A nanobody against a Rhodococcus PadR family regulator

The surface this nanobody covers is a patch of helices, short strands and connecting loops on a PadR family transcriptional regulator from Rhodococcus sp. 1163. Every structure and outcome described here is a computational prediction, and none comes from an assay.

Target sequence: MAKQGRDVRGLARFGEPGVLVLLSLSGGAKHGYAITADVLEQTGLQLGPGTLYGALTKMVDLGLISPLPSDDRRRPYEITMSGREALTAQIATWSRIVDTGRTRLAPA

Starting nanobody sequence: QVQLQESGGGLVQAGGSLRLSCAASGNVSIIKEMGWYRQAPGKEREFVAGINAYETNYADSVKGRFTISRDNAKNTVYLQMNSLKPEDTAVYYCAAMNKETTLLYWGQGTQVTVSS

Predicted structure:
Amino acid sequence: MAKQGRDVRGLARFGEPGVLVLLSLSGGAKHGYAITADVLEQTGLQLGPGTLYGALTKMVDLGLISPLPSDDRRRPYEITMSGREALTAQIATWSRIVDTGRTRLAPA
Amino acid sequence: QVQLQESGGGLVQAGGSLRLSCAASGNVSIIKEMGWYRQAPGKEREFVAGINAYETNYADSVKGRFTISRDNAKNTVYLQMNSLKPEDTAVYYCAAMNKETTLLYWGQGTQVTVSS
Repeated sequence: MAKQGRDVRGLARFGEPGVLVLLSLSGGAKHGYAITADVLEQTGLQLGPGTLYGALTKMVDLGLISPLPSDDRRRPYEITMSGREALTAQIATWSRIVDTGRTRLAPA
Repeated sequence: QVQLQESGGGLVQAGGSLRLSCAASGNVSIIKEMGWYRQAPGKEREFVAGINAYETNYADSVKGRFTISRDNAKNTVYLQMNSLKPEDTAVYYCAAMNKETTLLYWGQGTQVTVSS
């Protein structure tokens, strides 16, 4: 895996697992498999299962998402107000980056 | 379509306590979570506390001092603020989050001023 220094890998770092999870859950509560499918559909990025469930555990601990009651193995999650604020802040940062890039790369 | 009315703000000395209330009316069935935000002069509005059907969540700066609670029969949430500090001075806004869109509805705000 090991190829963290490559140019393409640096760009892929904008796909941080926690932010992608928040993005997906802002569209409604869902379980892990559905989160992975939604992220792939919406962004083209693929979340590995270990990465996903590590992020879910951490984000529950931080209060960014809530696990919902479930009678089966597939526990759904929903975004909290705190998680919404974290997502909004990250989008604002990325929006400034995109706006700056568009301005500097625009034809003269 | 959702109206939020805050009450309970005021002036209090550092170390004191204050309890805010927020009553929701209108189409309350679309609300997933209710909570509180605050905005101090010259600063961005920040999350304070939230409550949904399963749990409560707090900003780190208020944990252990503030408690959010809910009266479902009255569609009302409360923020009990203890051990108040001058840095808690802000306009406090009630917020409600839509079940499907994460859209926030806002109250008009209530001023809390903590003097030292």

Residues are numbered sequentially along each chain, not by an antibody scheme. Mutations are always in the binder, and each design is made from and compared with the incumbent, the best design so far.

What does N52V, in CDR2 of the starting nanobody, do?

Result: It is predicted to impair binding severely. The binder's Asn52 hydrogen bonds to the target's Ser66, which valine's hydrocarbon side chain cannot do. The mutant has no reliably modelled position on the target, so the importance of that bond is only an inference.

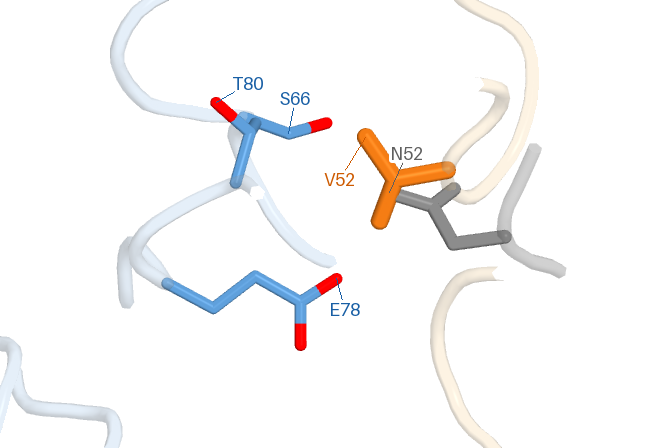
N52V is shown with the old side chain in gray, the new one in orange, and target residues Ser66, Glu78 and Thr80 in blue. Each close-up shows one of several predicted models, with close polar atoms joined by dashes; the text counts only contacts that most of the models share.

How does a design with E33P in CDR1 and T101V in CDR3 fare?

Result: It ranks far worse. The binder's Glu33 lies against the target's Thr80 and Met81 and hydrogen bonds to the Met81 backbone, while its Thr101 has no lasting contact. No dependable complex emerges for the mutant. Losing Glu33 is a plausible cause, but the two mutations are not separated.

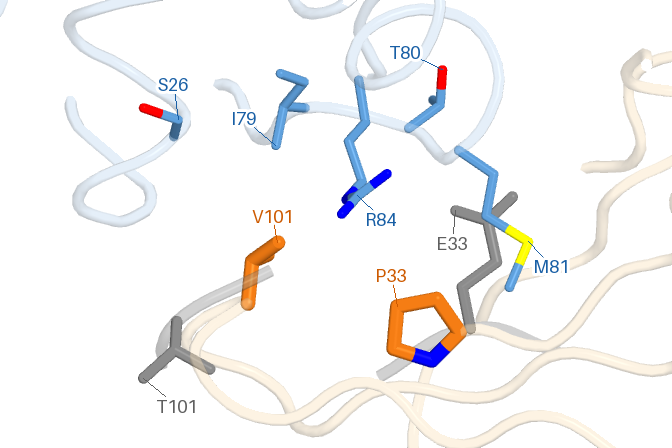
E33P and T101V are laid onto the earlier design's pose, near target Ser26, Thr80, Met81 and Arg84.

What follows from E55Q in CDR2?

Result: The modelled interaction gets stronger. Glu55 hydrogen bonds to the target's Ser66; Gln55 keeps that bond and adds one to the backbone of target Ile65. A neutral amide can donate hydrogen bonds as well as accept them, which probably suits this stretch of strand. E55Q is carried forward in the new incumbent.

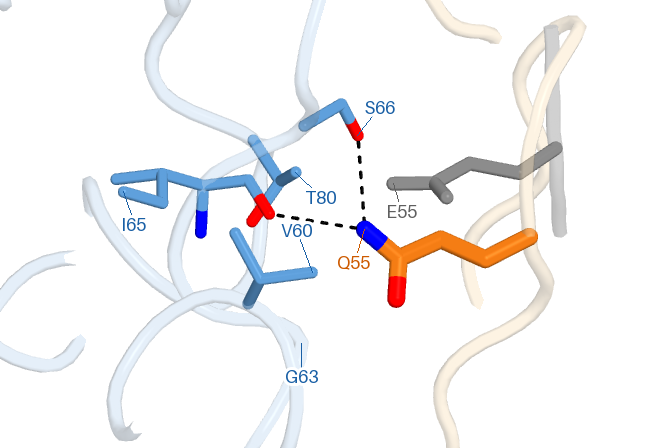
E55Q is shown with target Val60, Gly63, Ile65 and Ser66.

And Y54K, next door in the same loop?

Result: This design is predicted to bind worse. The ring of Tyr54 rests against the target's Ser66, Leu68 and Pro69, whereas lysine finds no stable partner, and the binder's Gln55 loses its bond to Ile65. The binder's Thr102 gains contacts with target Ser26 and Ile79, but these apparently cannot make up for the broad aromatic surface.

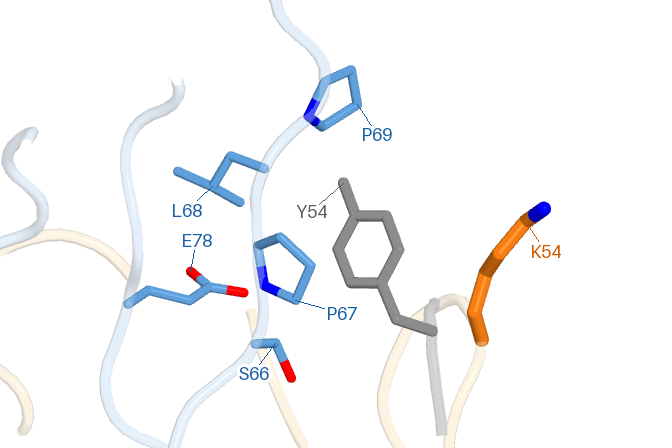
Y54K is shown with target Ser66, Pro67, Leu68 and Pro69.

What happens when N52E in CDR2 is paired with A95Y in CDR3?

Result: The pair ranks far worse, and the nanobody sits differently on the target. Originally Asn52 bonds to target Ser66 and Ala95 just grazes target Met81. In the new arrangement, Glu52 forms a salt bridge with the target's Arg13 and a hydrogen bond with its Thr51, while Tyr95 meets its Pro49 and bonds to the Gly50 backbone. Either mutation could be responsible for the move.

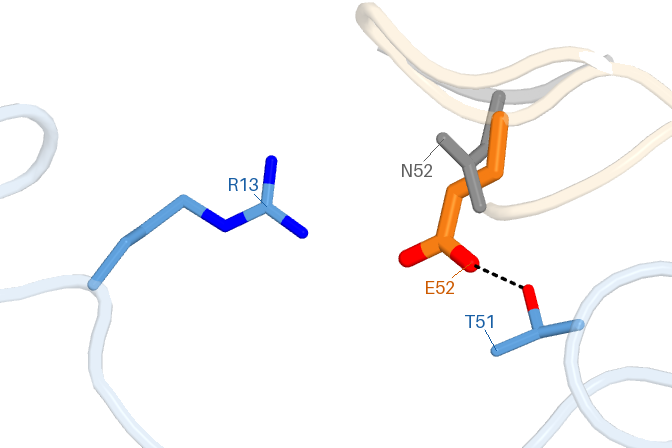
N52E is shown with target Arg13 and Thr51, with the old binder laid onto the new pose.

How does L104V, in CDR3, compare with the incumbent?

Result: The modelled interaction gets much weaker. Valine still touches the target's Arg84, as leucine does, but other contacts shift. The binder's Tyr37 trades its hydrogen bond to target Glu85 for one to the Met81 backbone, its Phe47 leaves Met81, and its Asn57 loses a bond to the Gly63 backbone. Leucine's extra length may help seat the whole binding face.

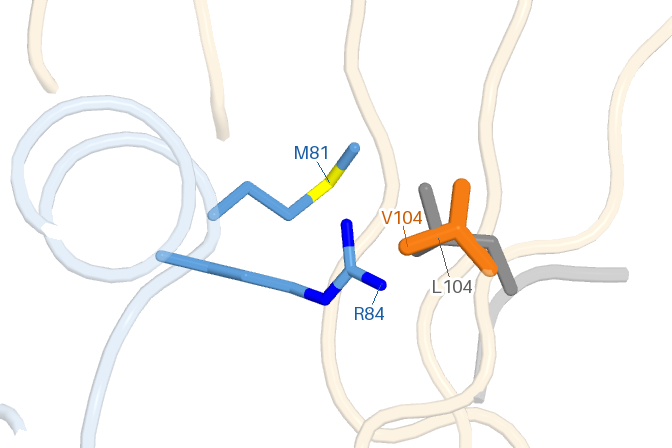
L104V is shown with target Met81 and Arg84.

What is the effect of N52L?

Result: A large impairment of binding is predicted. Leucine is close to asparagine in size, but it lies against the target's Glu78 and offers Ser66 no hydrogen bond. The binder's Gln55 and Asn57 also lose their bonds to the backbone of target Ile65 and Gly63, suggesting that Asn52 helps position the rest of CDR2.

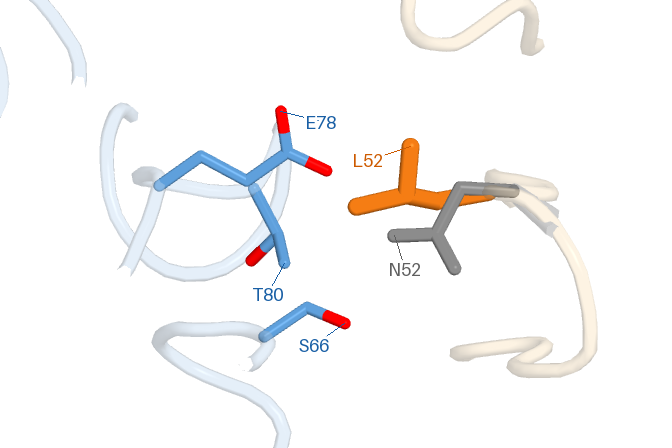
N52L is shown with target Ser66, Glu78 and Thr80.

Does A53R, in CDR2, change the ranking?

Result: It ranks about the same, and the incumbent stays. Neither alanine nor arginine makes a persistent contact with the target here, which may be why so large a change is tolerated. The salt bridge from the binder's Lys32 to target Glu78 disappears with no evident net cost.

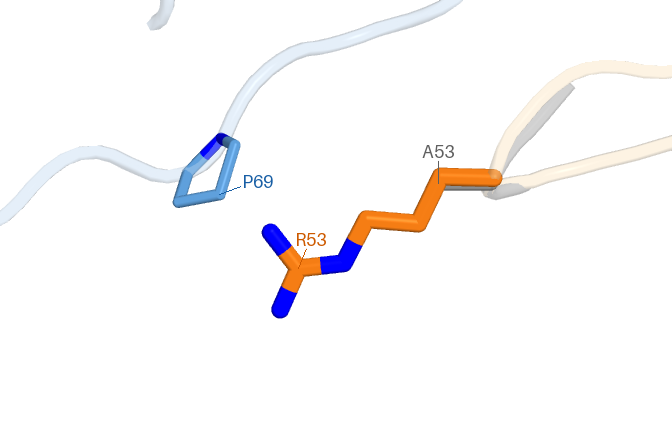
A53R is shown with target Pro69.

What does N52V do now that the binder carries Gln55?

Result: It is predicted to bind worse than the incumbent. Valine only brushes the target's Ser66, Glu78 and Thr80. The hydrogen bond from position 52 to Ser66 is gone, and so is the one from Gln55 to the target's Ile65 backbone, again hinting that these loop contacts depend on each other.

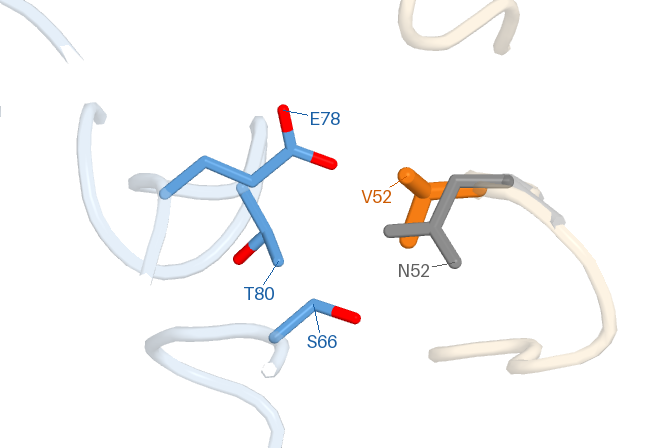
N52V in the Gln55 background is shown with target Ser66, Glu78 and Thr80.

How does E33Y fare in CDR1?

Result: It ranks far worse, and its placement on the target is too uncertain to read. A bulky ring probably cannot reproduce the way Glu33 fits against target Thr80 and Met81 while bonding to the backbone. This time the mutation at position 33 acts alone.

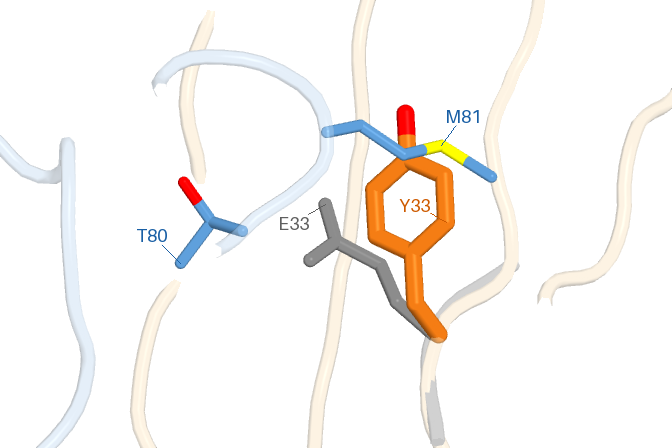
E33Y is laid onto the earlier design's pose, beside target Thr80 and Met81.

What comes of combining K32L in CDR1 with Q55R in CDR2?

Result: Predicted binding is essentially unchanged, so neither is kept. Leu32 still touches the target's Glu78 but cannot form lysine's salt bridge. Arg55 gives up glutamine's bonds to target Ile65 and Ser66, reaching instead to the Val60 backbone and Gly63. The binder's Tyr54 picks up target Pro67, and its Thr102 gains contacts with Ser26 and Ile79. Gains and losses may cancel.

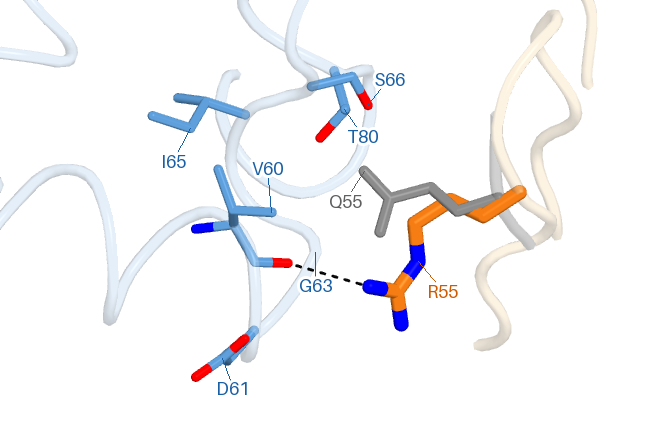
Q55R is shown with target Val60, Gly63, Ile65 and Ser66.

What about E33G?

Result: Binding is predicted to be far worse, with no trustworthy pose. Glycine has no side chain to cover the target's Thr80 and Met81 or to bond to the backbone there. Since removing the side chain is damaging too, excess bulk cannot be the whole explanation at this position.

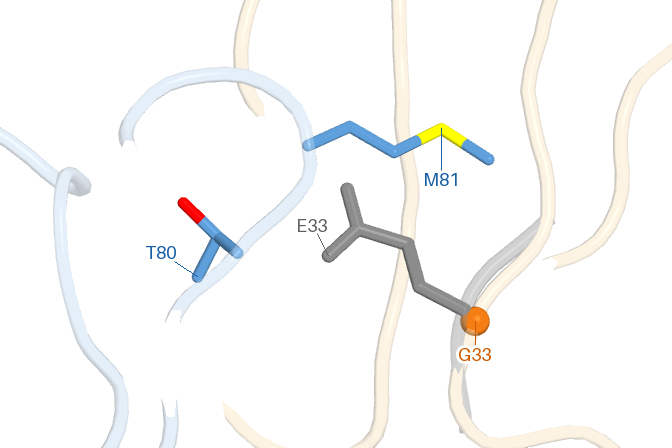
E33G is laid onto the earlier design's pose, beside target Thr80 and Met81.

How does the binder respond to K32N in CDR1 together with K99R in CDR3?

Result: The pair is predicted to improve binding. Asn32 replaces lysine's salt bridge to the target's Glu78 with a hydrogen bond, while position 99 makes no lasting contact as either lysine or arginine. The binder's Thr102 gains a bond to the target's Ser26 backbone and touches Ile79, but it also does so in designs that rank no better. The contacts leave the gain unexplained, and neither mutation can be credited alone. Both join E55Q in the incumbent.

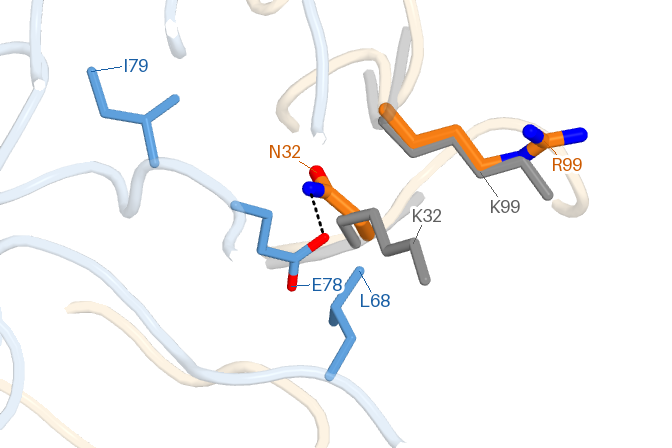
K32N and K99R are shown with target Leu68, Glu78 and Ile79.

What do M34D in CDR1 and T102N in CDR3 do together?

Result: They make the modelled interaction much weaker. Asn102 keeps threonine's hydrogen bonds to the target's Ser26 and Arg84 but loses its close fit against Ser26 and Ile79, and the binder's Tyr54 slips off target Ser66. Position 34 hardly reaches target Met81 in either form. It usually points into the nanobody core, where a charge could disturb the fold, though the blame cannot be assigned to one mutation.

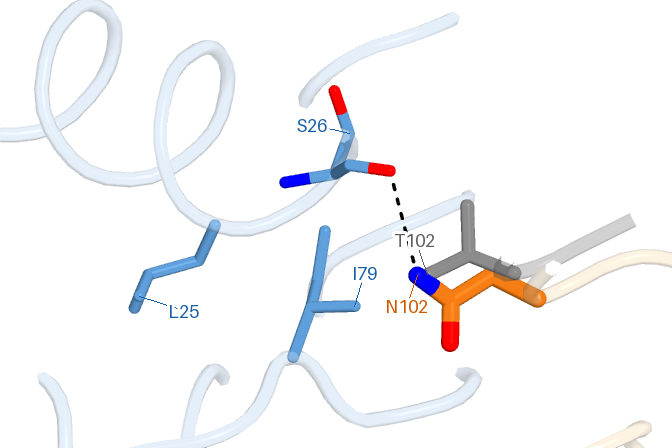
T102N is shown with target Leu25, Ser26 and Ile79.

Where does N52Y rank?

Result: It ranks far worse. Tyr52 lies against the target's Ser66 and Glu78 and hydrogen bonds to Glu78 instead of Ser66. Meanwhile the binder's Tyr54 loses its hold on target Ser66, Leu68 and Pro69. The new ring seems to displace its neighbour, and like the other replacements it lacks asparagine's bond to Ser66.

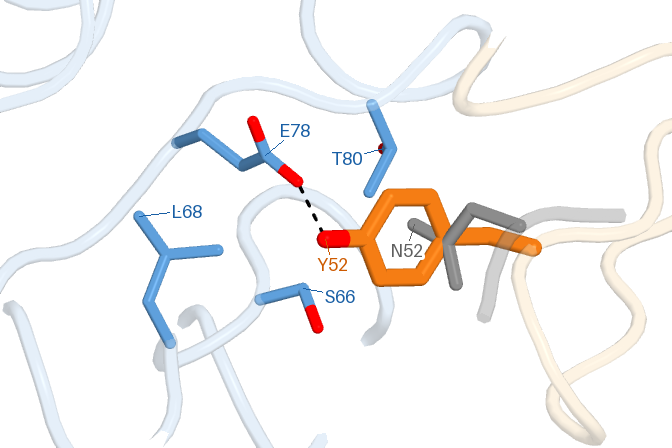
N52Y is shown with target Ser66, Leu68, Glu78 and Thr80.

What is the outcome of A96K, near the start of CDR3?

Result: The mutation is predicted to impair binding. Alanine and lysine both make only glancing contact with the target's Met81, so the contacts do not account for the loss. A long, charged side chain may fit poorly at the base of the loop.

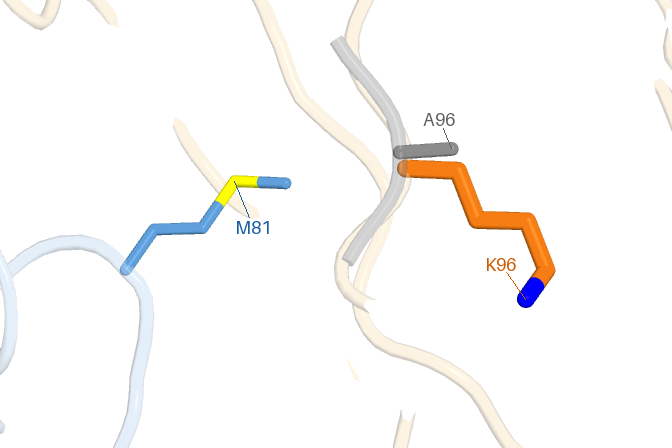
A96K is shown with target Met81.

How does E33D compare?

Result: The design is predicted to bind much worse. Asp33 still touches the target's Met81 and bonds to its backbone, but it loses Thr80 and places its negative charge near the target's Glu78. Together with the other replacements, this suggests that glutamate's particular reach and shape matter, and that charge alone is not enough.

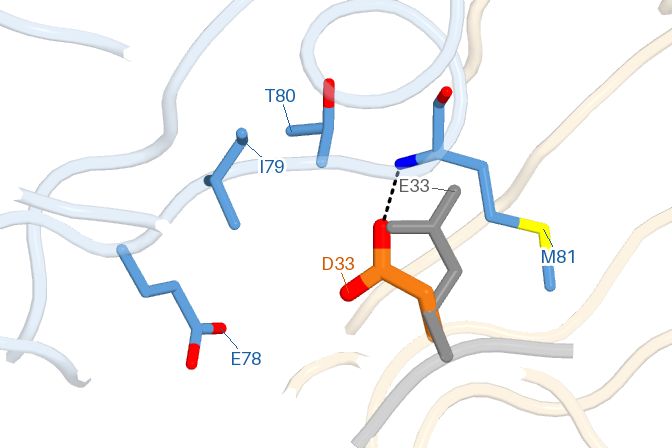
E33D is shown with target Glu78, Ile79, Thr80 and Met81.

What does N57Q do in CDR2?

Result: The ranking barely moves, and the incumbent is retained. Glutamine stays against the target's Gly63 and Ser82 but lacks asparagine's hydrogen bond to the Gly63 backbone. That bond appears dispensable as long as the side chain still covers this spot.

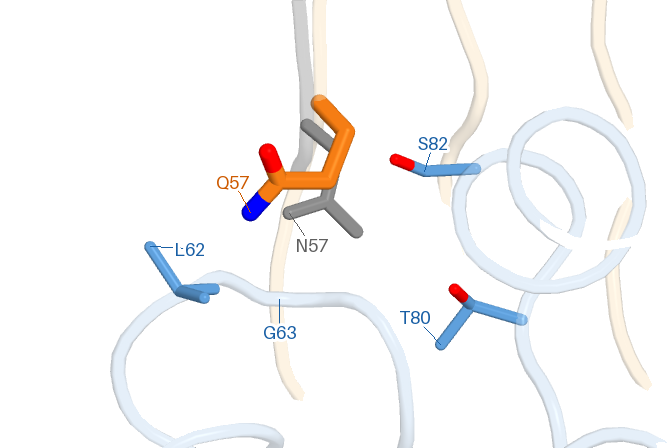
N57Q is shown with target Leu62, Gly63, Thr80 and Ser82.

And T102S, in CDR3?

Result: It ranks better and becomes the incumbent. Like threonine, serine touches the target's Ser26 and hydrogen bonds to its backbone, while its own backbone bonds to target Arg84. Contact with target Ile79 is lost along with the methyl group. No new contact at this position explains the gain, though a smaller side chain may let the loop settle more easily.

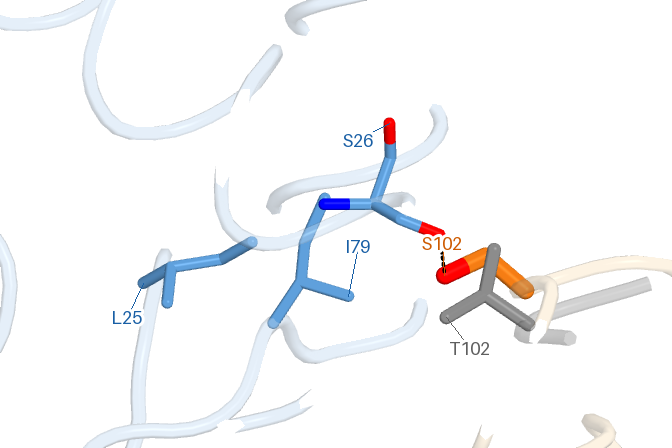
T102S is shown with target Leu25, Ser26 and Ile79.

The best design overall carries K32N, E55Q, K99R and T102S. It ranks far better than the starting nanobody, and its interface is predicted with confidence.

Final nanobody sequence: QVQLQESGGGLVQAGGSLRLSCAASGNVSIINEMGWYRQAPGKEREFVAGINAYQTNYADSVKGRFTISRDNAKNTVYLQMNSLKPEDTAVYYCAAMNRETSLLYWGQGTQVTVSS

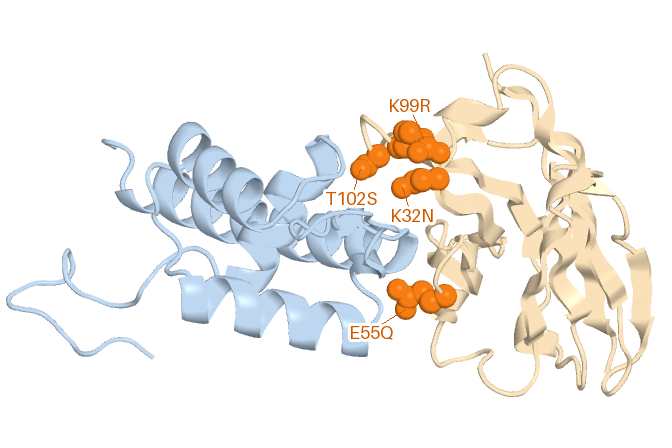
The final complex has the target in pale blue, the binder in pale orange, and the side chains that differ from the start as orange spheres.

What, then, does this target want from a binder? At the target's Thr80 and Met81, the predictions favor glutamate at binder position 33, bonded to the backbone; tyrosine, glycine and even aspartate all rank far worse. Along the strand carrying target Ile65, Ser66 and Pro67, they favor a compact amide, Asn52, an aromatic ring, Tyr54, and a neutral hydrogen bond donor, Gln55.

Around the target's Ser26 and Arg84, they favor a small hydroxyl side chain at binder position 102 and the full length of leucine at 104. The binder's Tyr37, Phe47 and Met97 cover the target from Ile79 to Glu85, and the backbone of its Glu100 bonds to target Gly28, although none of these is tested by mutation. Binder positions 53 and 57 tolerate the changes tried, and a salt bridge from position 32 to target Glu78 appears unnecessary.

The predictions argue against replacing Glu33, putting a hydrophobic or bulky side chain at 52, shortening Leu104, or introducing lysine at 54 or 96.